The target is a bulb-type lectin domain-containing protein from Percomorphaceae.

Target sequence: MSKSFISTNQELRRGDSLVSNNGDCKAVFQDDGNFVLYMLIPVSKWIPVWASNTVGPNPYRLILQADTNLVIYDKTYNPVWASGNYDPKGGHQRMRLTLTDDAKLQVEDDAKPIWCNGCRL

Starting minibinder sequence: GPFSYEVFVYEKGGSYYFIVIAPDGSATIYELPSVSPSIAESIRRAIEDAEDDEELEEIIKVIEIAARNQ

Backbone model:
């Protein structure tokens, strides 16, 4: 079941996606290991506009962590990609990774954007 | 032909630029610094494969939104 966000300590695995509320954007953790943001155009074509660039056999799960980091791990929890935000105190329990209707993939901490996929906050 | 939008793709310094020439001859440059080579190539192929001006205009809107976000 696809939704526009995941919350603190939730994960996406290969085959999982986020879909924006208007249905015009999707972020897909692909079976090839890449995490890709697409925008829909009216002829039912999806145009990719951002990727984690993690094609390979190892990327397995993407986790929104309570230390504010967004991390793609392999099966043995070695990091293969990260957003790079980090609060060593941890304990951030009201976070979301949200795909917006205007094609932003962002981490929100208590509804405040703190990271975006190469986009401005 | 020259009666429609033209779009050119240009890479410099690890960033991709999409140069859009409107039917009136005006040019807009969109910078996508966070776009990988594979994503840029996918967009370029979508531009090349567009069936008509309406599809091309929709792809240009995608480029514009992606650039504004960056």
């Amino acid at each position: 079941m696809s939704k526009s966000f995941i919350s603190t300590n939730q994960e996406l695995r290969r085959g999982d996606s986020l879909v924006s509320n208007n249905g015009d954007c999707k972020a897909v953790f692909q079976d090839d290991g890449n995490f890709v943001l697409y925008m829909l155009i009216p002829v039912s074509k999806w145009i990719p506009v951002w990727a984690s660039n993690t094609v390979g056999p190892n990327p397995y799960r993407l986790i929104l962590q309570a230390d504010t980091n967004l991390v793609i791990y392999d099966k043995t929890y070695n990091p293969v990609w990260a957003s790079g935000n980090y609060d060593p105190k941890g304990g951030h329990q009201r976070m979301r990774l949200t795909l917006t209707d205007d094609a932003k993939l962002q981490v929100e901490d208590d509804a405040k954007p703190i990271w975006c996929n190469g986009c401005r906050l | 032909g020259p009666f429609s939008y033209e779009v050119f793709v240009y890479e410099k310094g690890g960033s991709y630029y999409f140069i859009v020439i409107a039917p009136d001859g005006s040019a807009t440059i969109y910078e996508l610094p966070s776009v990988s080579p594979s994503i840029a190539e996918s967009i370029r192929r979508a531009i090349e494969d567009a069936e008509d001006d309406e599809e091309l205009e929709e792809i240009i809107k995608v480029i514009e939104i992606a650039a504004r976000n960056q």

All structures and changes in binding described here are computed predictions, not experimental observations.

Does S34P+E55R do anything to binding at all? Yes, it is predicted to weaken it greatly, and the starting design remains the parent sequence. Binder S34, in a loop, hydrogen-bonds to the backbone of target G118, while E55, in the second helix, packs against target V43 and forms a salt bridge with K45. The mutant has no reliable pose. Proline lacks serine's hydroxyl and arginine would face a like charge, so either could be responsible.

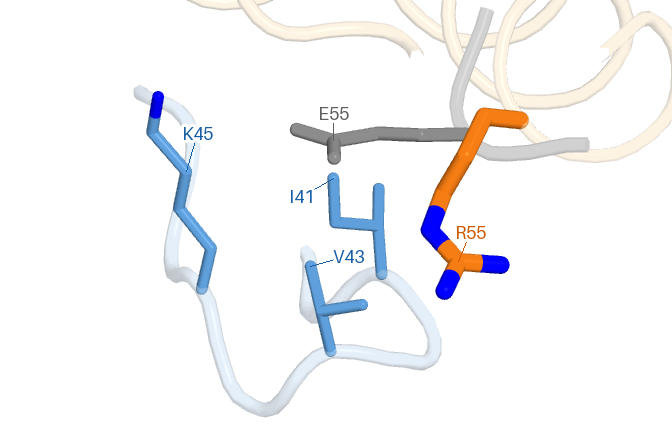
E55R beside target I41, V43 and K45, with the old side chain gray, the new one orange and target residues blue. Dashes in these pictures mark polar contacts in a single prediction; some don't hold up in repeat predictions, and the text doesn't count them.

What's the predicted effect of P33R on binding? Negative, and strongly so. Neither residue makes steady target contact from this loop position, yet binder S34 loses its bond to target G118, and binder I39 loses touch with target W50. Proline's rigid ring may hold the loop in a useful shape.

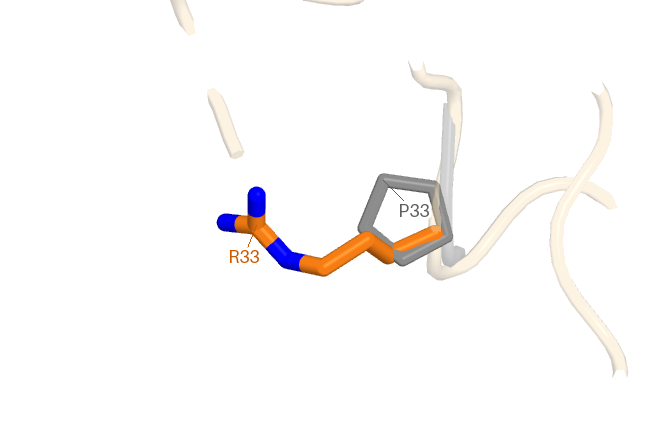
P33R, with the old binder laid onto the new pose and no target residue close enough to draw.

Could I39V+E55D+E58D+A66P give the binder a tighter hold on the target? No, the predicted hold is far looser, with no dependable pose. In the parent sequence, I39 in the first helix lies against target P48, V49, W50 and A51. In the second helix, E55 pairs with target K45, E58 rests on I41 and P42, and A66 meets V49. Shorter side chains may fall short of their partners, and proline tends to break helices, but this trial cannot separate those effects.

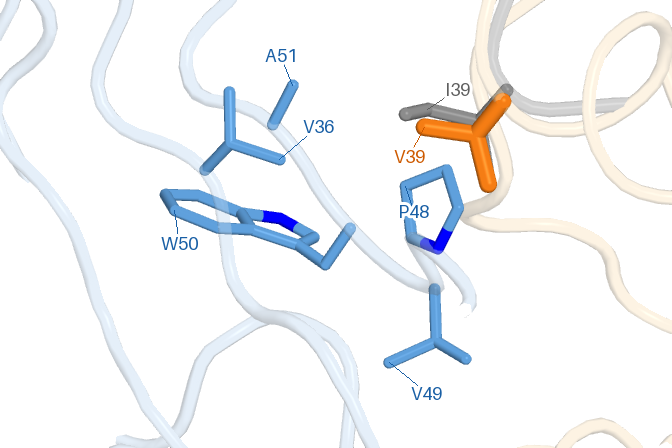
I39V laid onto the earlier pose, with target V36, P48, V49, W50 and A51.

Does E55M+Q70E change binding at all? Yes, it weakens predicted binding. Methionine packs against target I41, P42 and V43 but cannot keep the salt bridge to K45. The binder's terminal Q70 only grazes target G118, C119 and R120, and glutamate there makes no steady contact. The pose shifts, and although binder D49 picks up target K45, binder S34 and N69 lose their bonds to target G118 and D102. The new contacts apparently do not compensate.

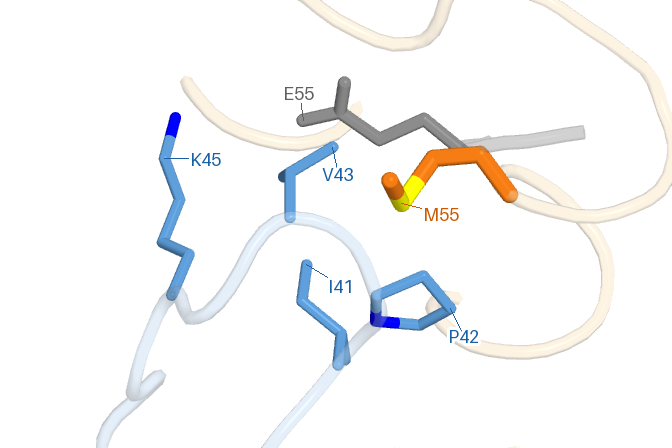
E55M with target I41, P42, V43 and K45.

How is S34A+E58K predicted to affect binding? Negatively. Alanine gives up the hydrogen bond to target G118, and lysine no longer rests on target I41 and P42. The binder shifts, with I39 moving toward target I47 and away from V49 and W50. The missing hydroxyl, the reversed charge or both could be behind the move.

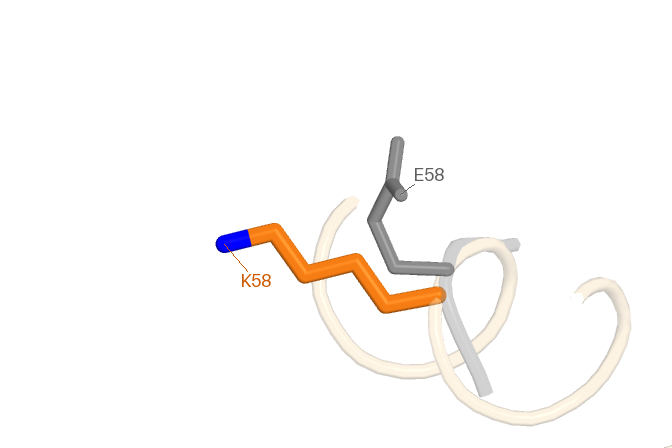
E58K, with the old binder laid onto the new pose and no target residue within drawing range.

Could A66M tighten the binder's hold? Yes, a tighter hold is predicted, and this mutant becomes the parent sequence. Like alanine, methionine packs against target V49, but its longer, flexible side chain probably covers that hydrophobic surface more fully while still suiting a helix. Elsewhere, the hydrogen bond to target N53 passes from binder S36 to S38, and binder N69 loses its bond to the backbone of target A103.

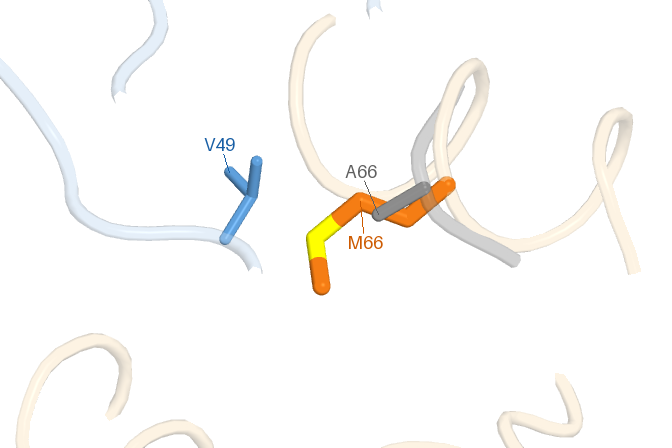
A66M with target V49.

Does E54Q do anything to binding? Not really, it is predicted to be neutral, so the parent sequence stands. Although it is next to E55 in the second helix, binder position 54 has no steady target contact as either residue, which may be why its charge matters so little.

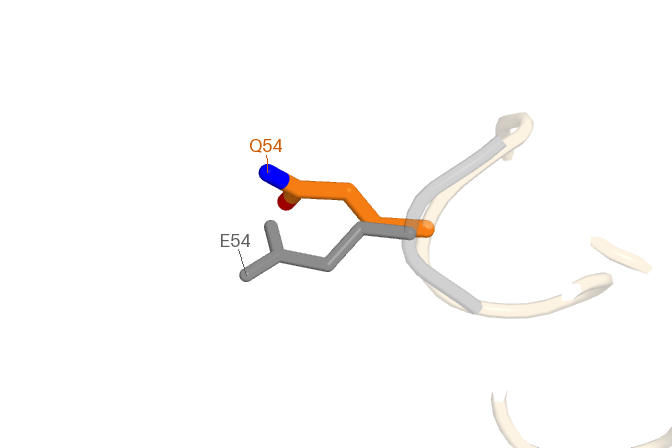
E54Q, with no target residue close enough to draw.

What's the computed effect of I43V+E55M on binding? Strongly negative. Binder position 43, in the first helix, only brushes target I47 and P48 before and after. M55 packs against target I41 and V43 but gives up the salt bridge to K45, and binder S34 loses its bond to target G118. Both trials with E55M fare poorly, suggesting that hydrophobic packing cannot replace the charge pair, though neither tests it alone.

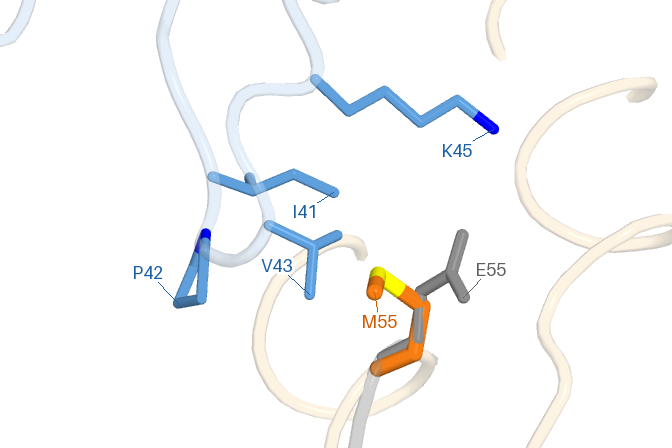
E55M among target I41, P42, V43 and K45.

Could L32I+S36L give a tighter hold? No, the predicted hold stays similar, and neither mutation is kept. Binder position 32, in the third strand, remains without steady target contact. In the nearby loop, S36 skims target N53, whereas leucine packs against A51. Binder Q70 also gains a bond to the backbone of target G118, but these additions bring no clear benefit.

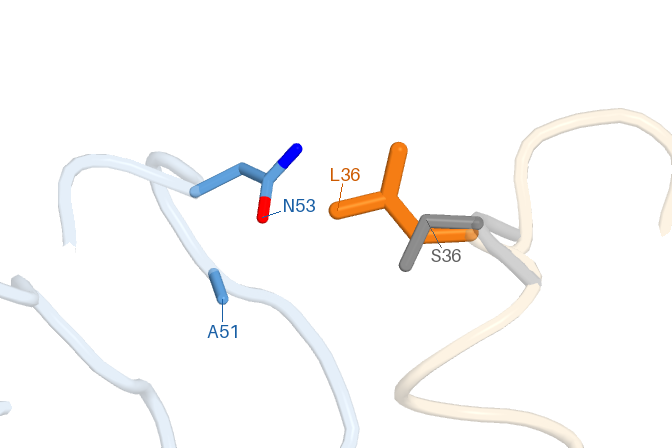
S36L with target A51 and N53.

Does I39W make any difference to binding? Yes, it is predicted to weaken it sharply. Isoleucine fits against target P48, V49 and W50. Tryptophan instead packs on I47 and P48 and hydrogen-bonds to the P48 backbone. The pose shifts, and binder S34 and S38 lose their bonds to target G118 and N53. The large ring seems too bulky for the spot that isoleucine fills.

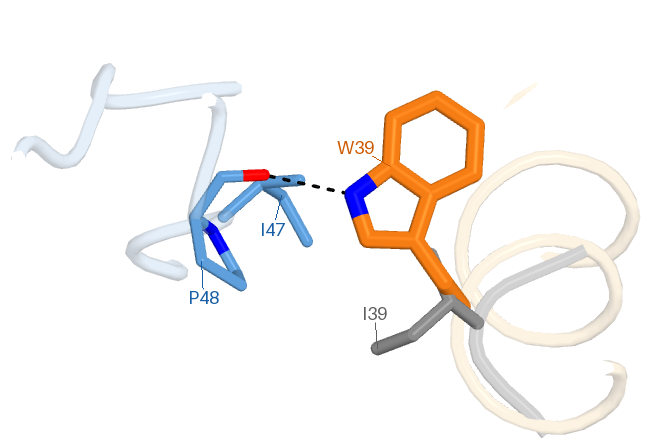
I39W with target I47 and P48, the old binder laid onto the new pose.

What does E58L+Q70W do to predicted binding? Harm, and a great deal of it. Leucine keeps glutamate's contacts with target I41 and P42. Q70 has a backbone hydrogen bond to target R120, whereas tryptophan spreads over L37, N117, G118 and C119 and bonds to the N117 backbone. Meanwhile, binder S34 and S38 lose target G118 and N53. The ring may crowd out S34, although the lost charge at position 58 could also matter.

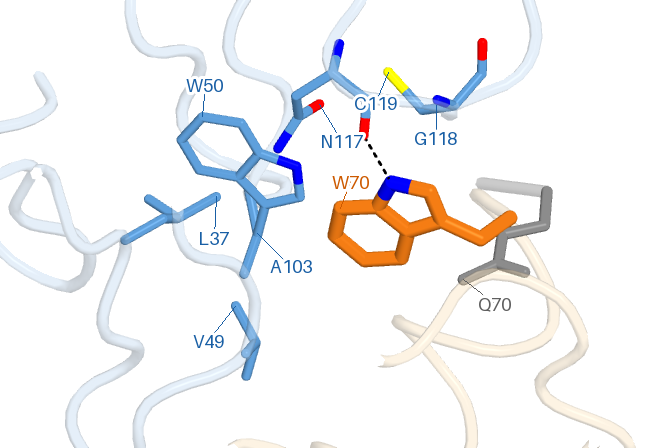
Q70W with target L37, V49, W50, A103, N117, G118 and C119.

Could D49N+E55N+E58L+M66K strengthen the binder's grip? No, a far looser grip is predicted, and no trustworthy pose emerges. The binder loses the negative charges of D49, at the fringe of target K45, of E55, its salt-bridge partner, and of E58, beside target I41 and P42. Lysine also puts a charge where M66 meets hydrophobic target V49. Any of these could contribute.

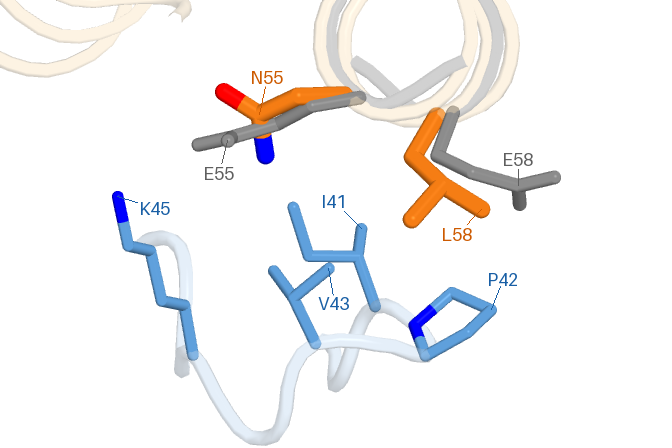
E55N and E58L laid onto the earlier pose, with target I41, P42, V43 and K45.

Does R68K affect binding at all? Not really, the prediction is neutral, and the parent sequence is unchanged. Binder R68, near the end of the second helix, has a backbone hydrogen bond to target R120. Lysine keeps the positive charge but makes no steady contact, so that bond appears dispensable.

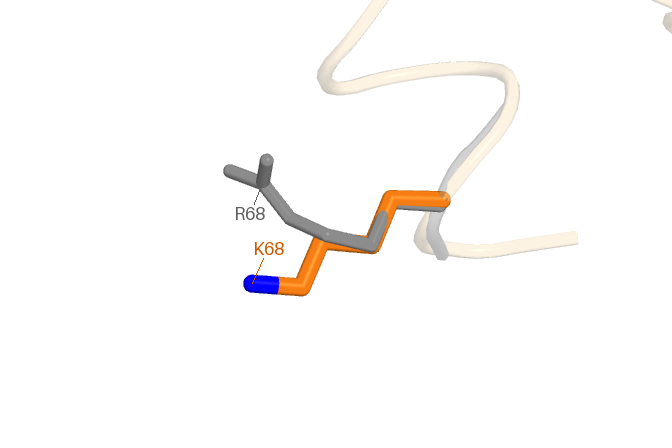
R68K, with no target residue near enough to draw.

And the predicted effect of R68W? Neutral, so it is not kept. Tryptophan retains the backbone bond to target R120 and adds packing against that residue. Since arginine, lysine and tryptophan fare alike, binder position 68 seems to contribute little through its side chain.

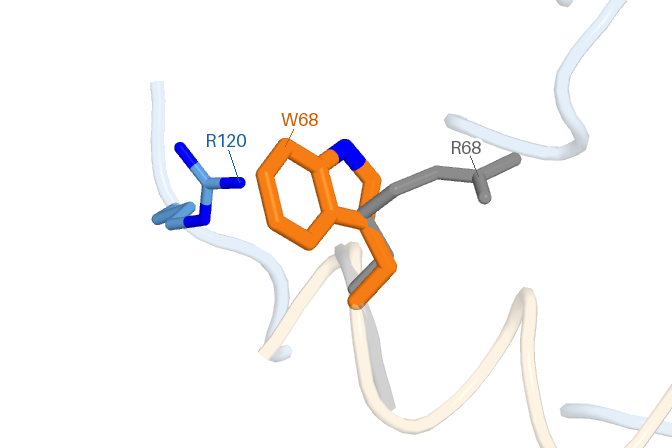
R68W with target R120.

Could S38L+E58I+I65L+Q70N give the binder a firmer hold? No, the modelled hold is much looser, and the pose is too uncertain to interpret. Leucine removes the hydroxyl with which binder S38 can bond to target N53. The other mutations alter E58 against target I41 and P42, I65 against target M39, and Q70 against target R120. With so much of the interface disturbed, no single mutation can be blamed.

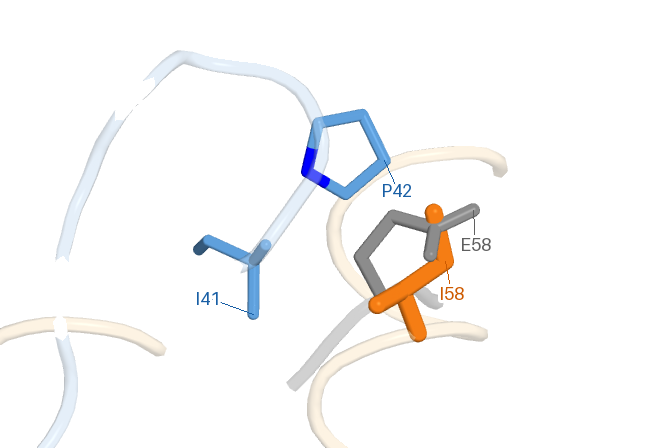
E58I with target I41 and P42.

Does N69D do anything to binding? Yes, it greatly weakens predicted binding. Binder N69, at the end of the second helix, hydrogen-bonds to the backbone of target D102 and packs against K104. Aspartate loses both, touching C119 and keeping the backbone-to-backbone bond with R120, while binder S34 lets go of target G118. The likely reason is that asparagine's amide can donate a hydrogen bond, whereas aspartate cannot and brings a negative charge near target D102.

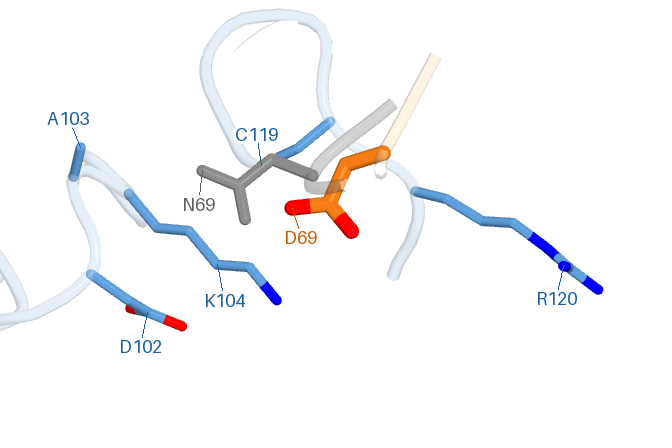
N69D with target D102, A103, K104, C119 and R120.

What's the predicted effect of E58D+R68K? Positive, and both mutations enter the parent sequence. Aspartate still packs against target I41 and P42, keeping the negative charge on a shorter side chain, while K68 again gives up the bond to target R120. Because R68K alone is neutral, E58D is the likelier source of the gain, though the contacts do not show why. Its earlier poor showing in combination may therefore reflect the accompanying mutations.

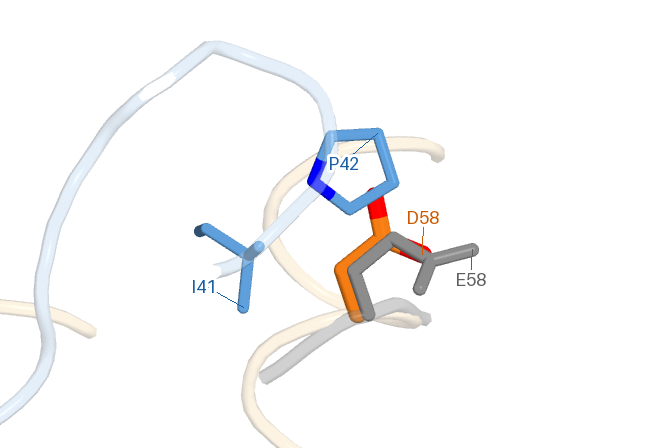
E58D with target I41 and P42.

Could A22D give a tighter hold? No, the predicted hold stays similar, and alanine remains. Binder position 22, in the second strand, makes no steady target contact either way, so the added charge presumably has no partner to attract or repel.

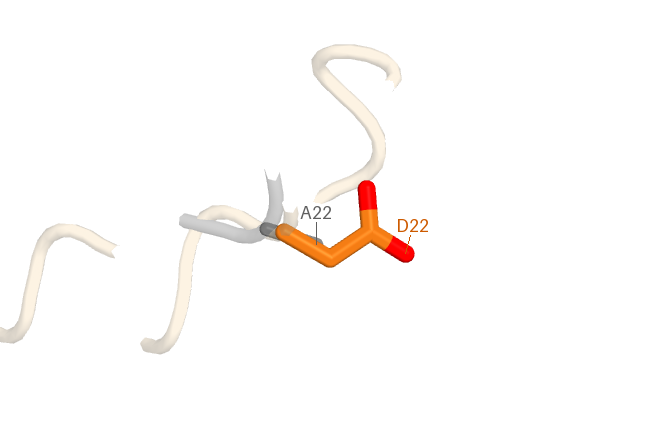
A22D, with no target residue in drawing range.

Does S26E+A27E+S36L+R44Q change binding? Yes, it strengthens predicted binding, and all these mutations are carried forward. Binder positions 26 and 27 in the third strand and 44 in the first helix have no steady target contact before or after. L36 trades serine's glancing touch on target N53 for packing against A51, while binder S34 loses its bond to target G118. S36L brings no gain when paired with L32I, so it cannot simply take the credit here. The binder's more negative charge might help, but the contacts leave the cause open.

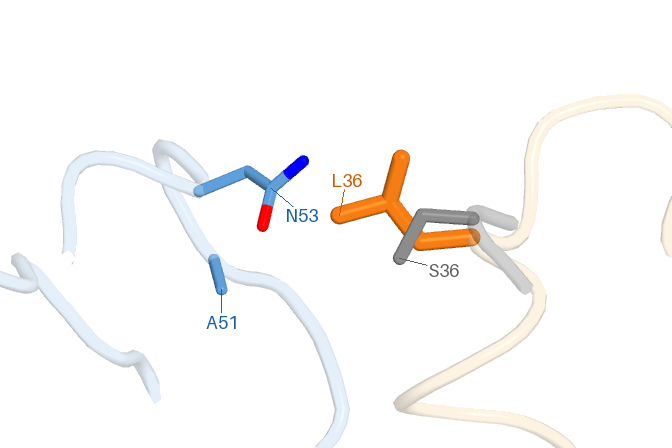
S36L beside target A51 and N53.

The best design overall thus carries S26E+A27E+S36L+R44Q+E58D+A66M+R68K. It has a confidently modelled interface and is predicted to bind far better than the starting design.

Final sequence: GPFSYEVFVYEKGGSYYFIVIAPDGEETIYELPSVLPSIAESIQRAIEDAEDDEELEDIIKVIEIMAKNQ

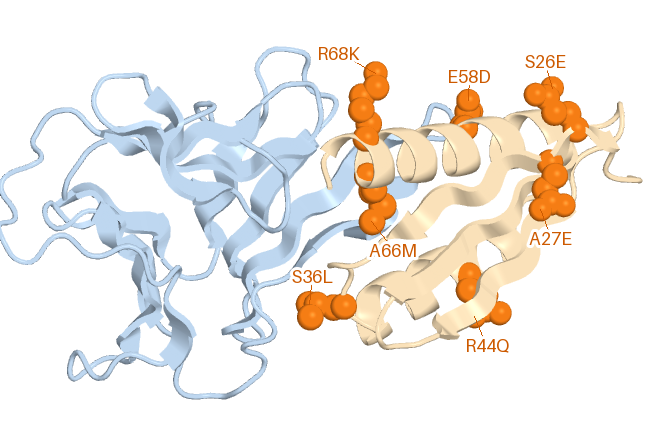
The whole final complex, with the target pale blue, the binder pale orange and side chains that differ from the start as orange spheres.

So what does this target want from a binder? The predictions favor moderately sized hydrophobic side chains along its exposed strands: isoleucine at binder position 39 against target P48, V49 and W50, methionine at 66 against V49, and valine and isoleucine at 62 and 65 against M39. Binder L36 on target A51 and S42 on target P48 extend this surface.

Around it, they favor specific polar residues: glutamate at binder position 55 to pair with target K45, a short acidic side chain at 58 beside target I41 and P42, and asparagine at 69 to bond to the backbone of target D102. Proline at binder position 33 appears to help indirectly, while positions 22, 54 and 68 tolerate the changes tried. The bond from binder S34 to target G118 disappears in many poorer designs, but the best also lacks it, so it seems inessential.

The predictions argue against tryptophan at binder position 39, arginine at 33 and aspartate at 69. They also discourage removing the negative charge at 55 or 58, or putting proline or lysine at 66 or tryptophan at 70, although that evidence comes only from combined mutations.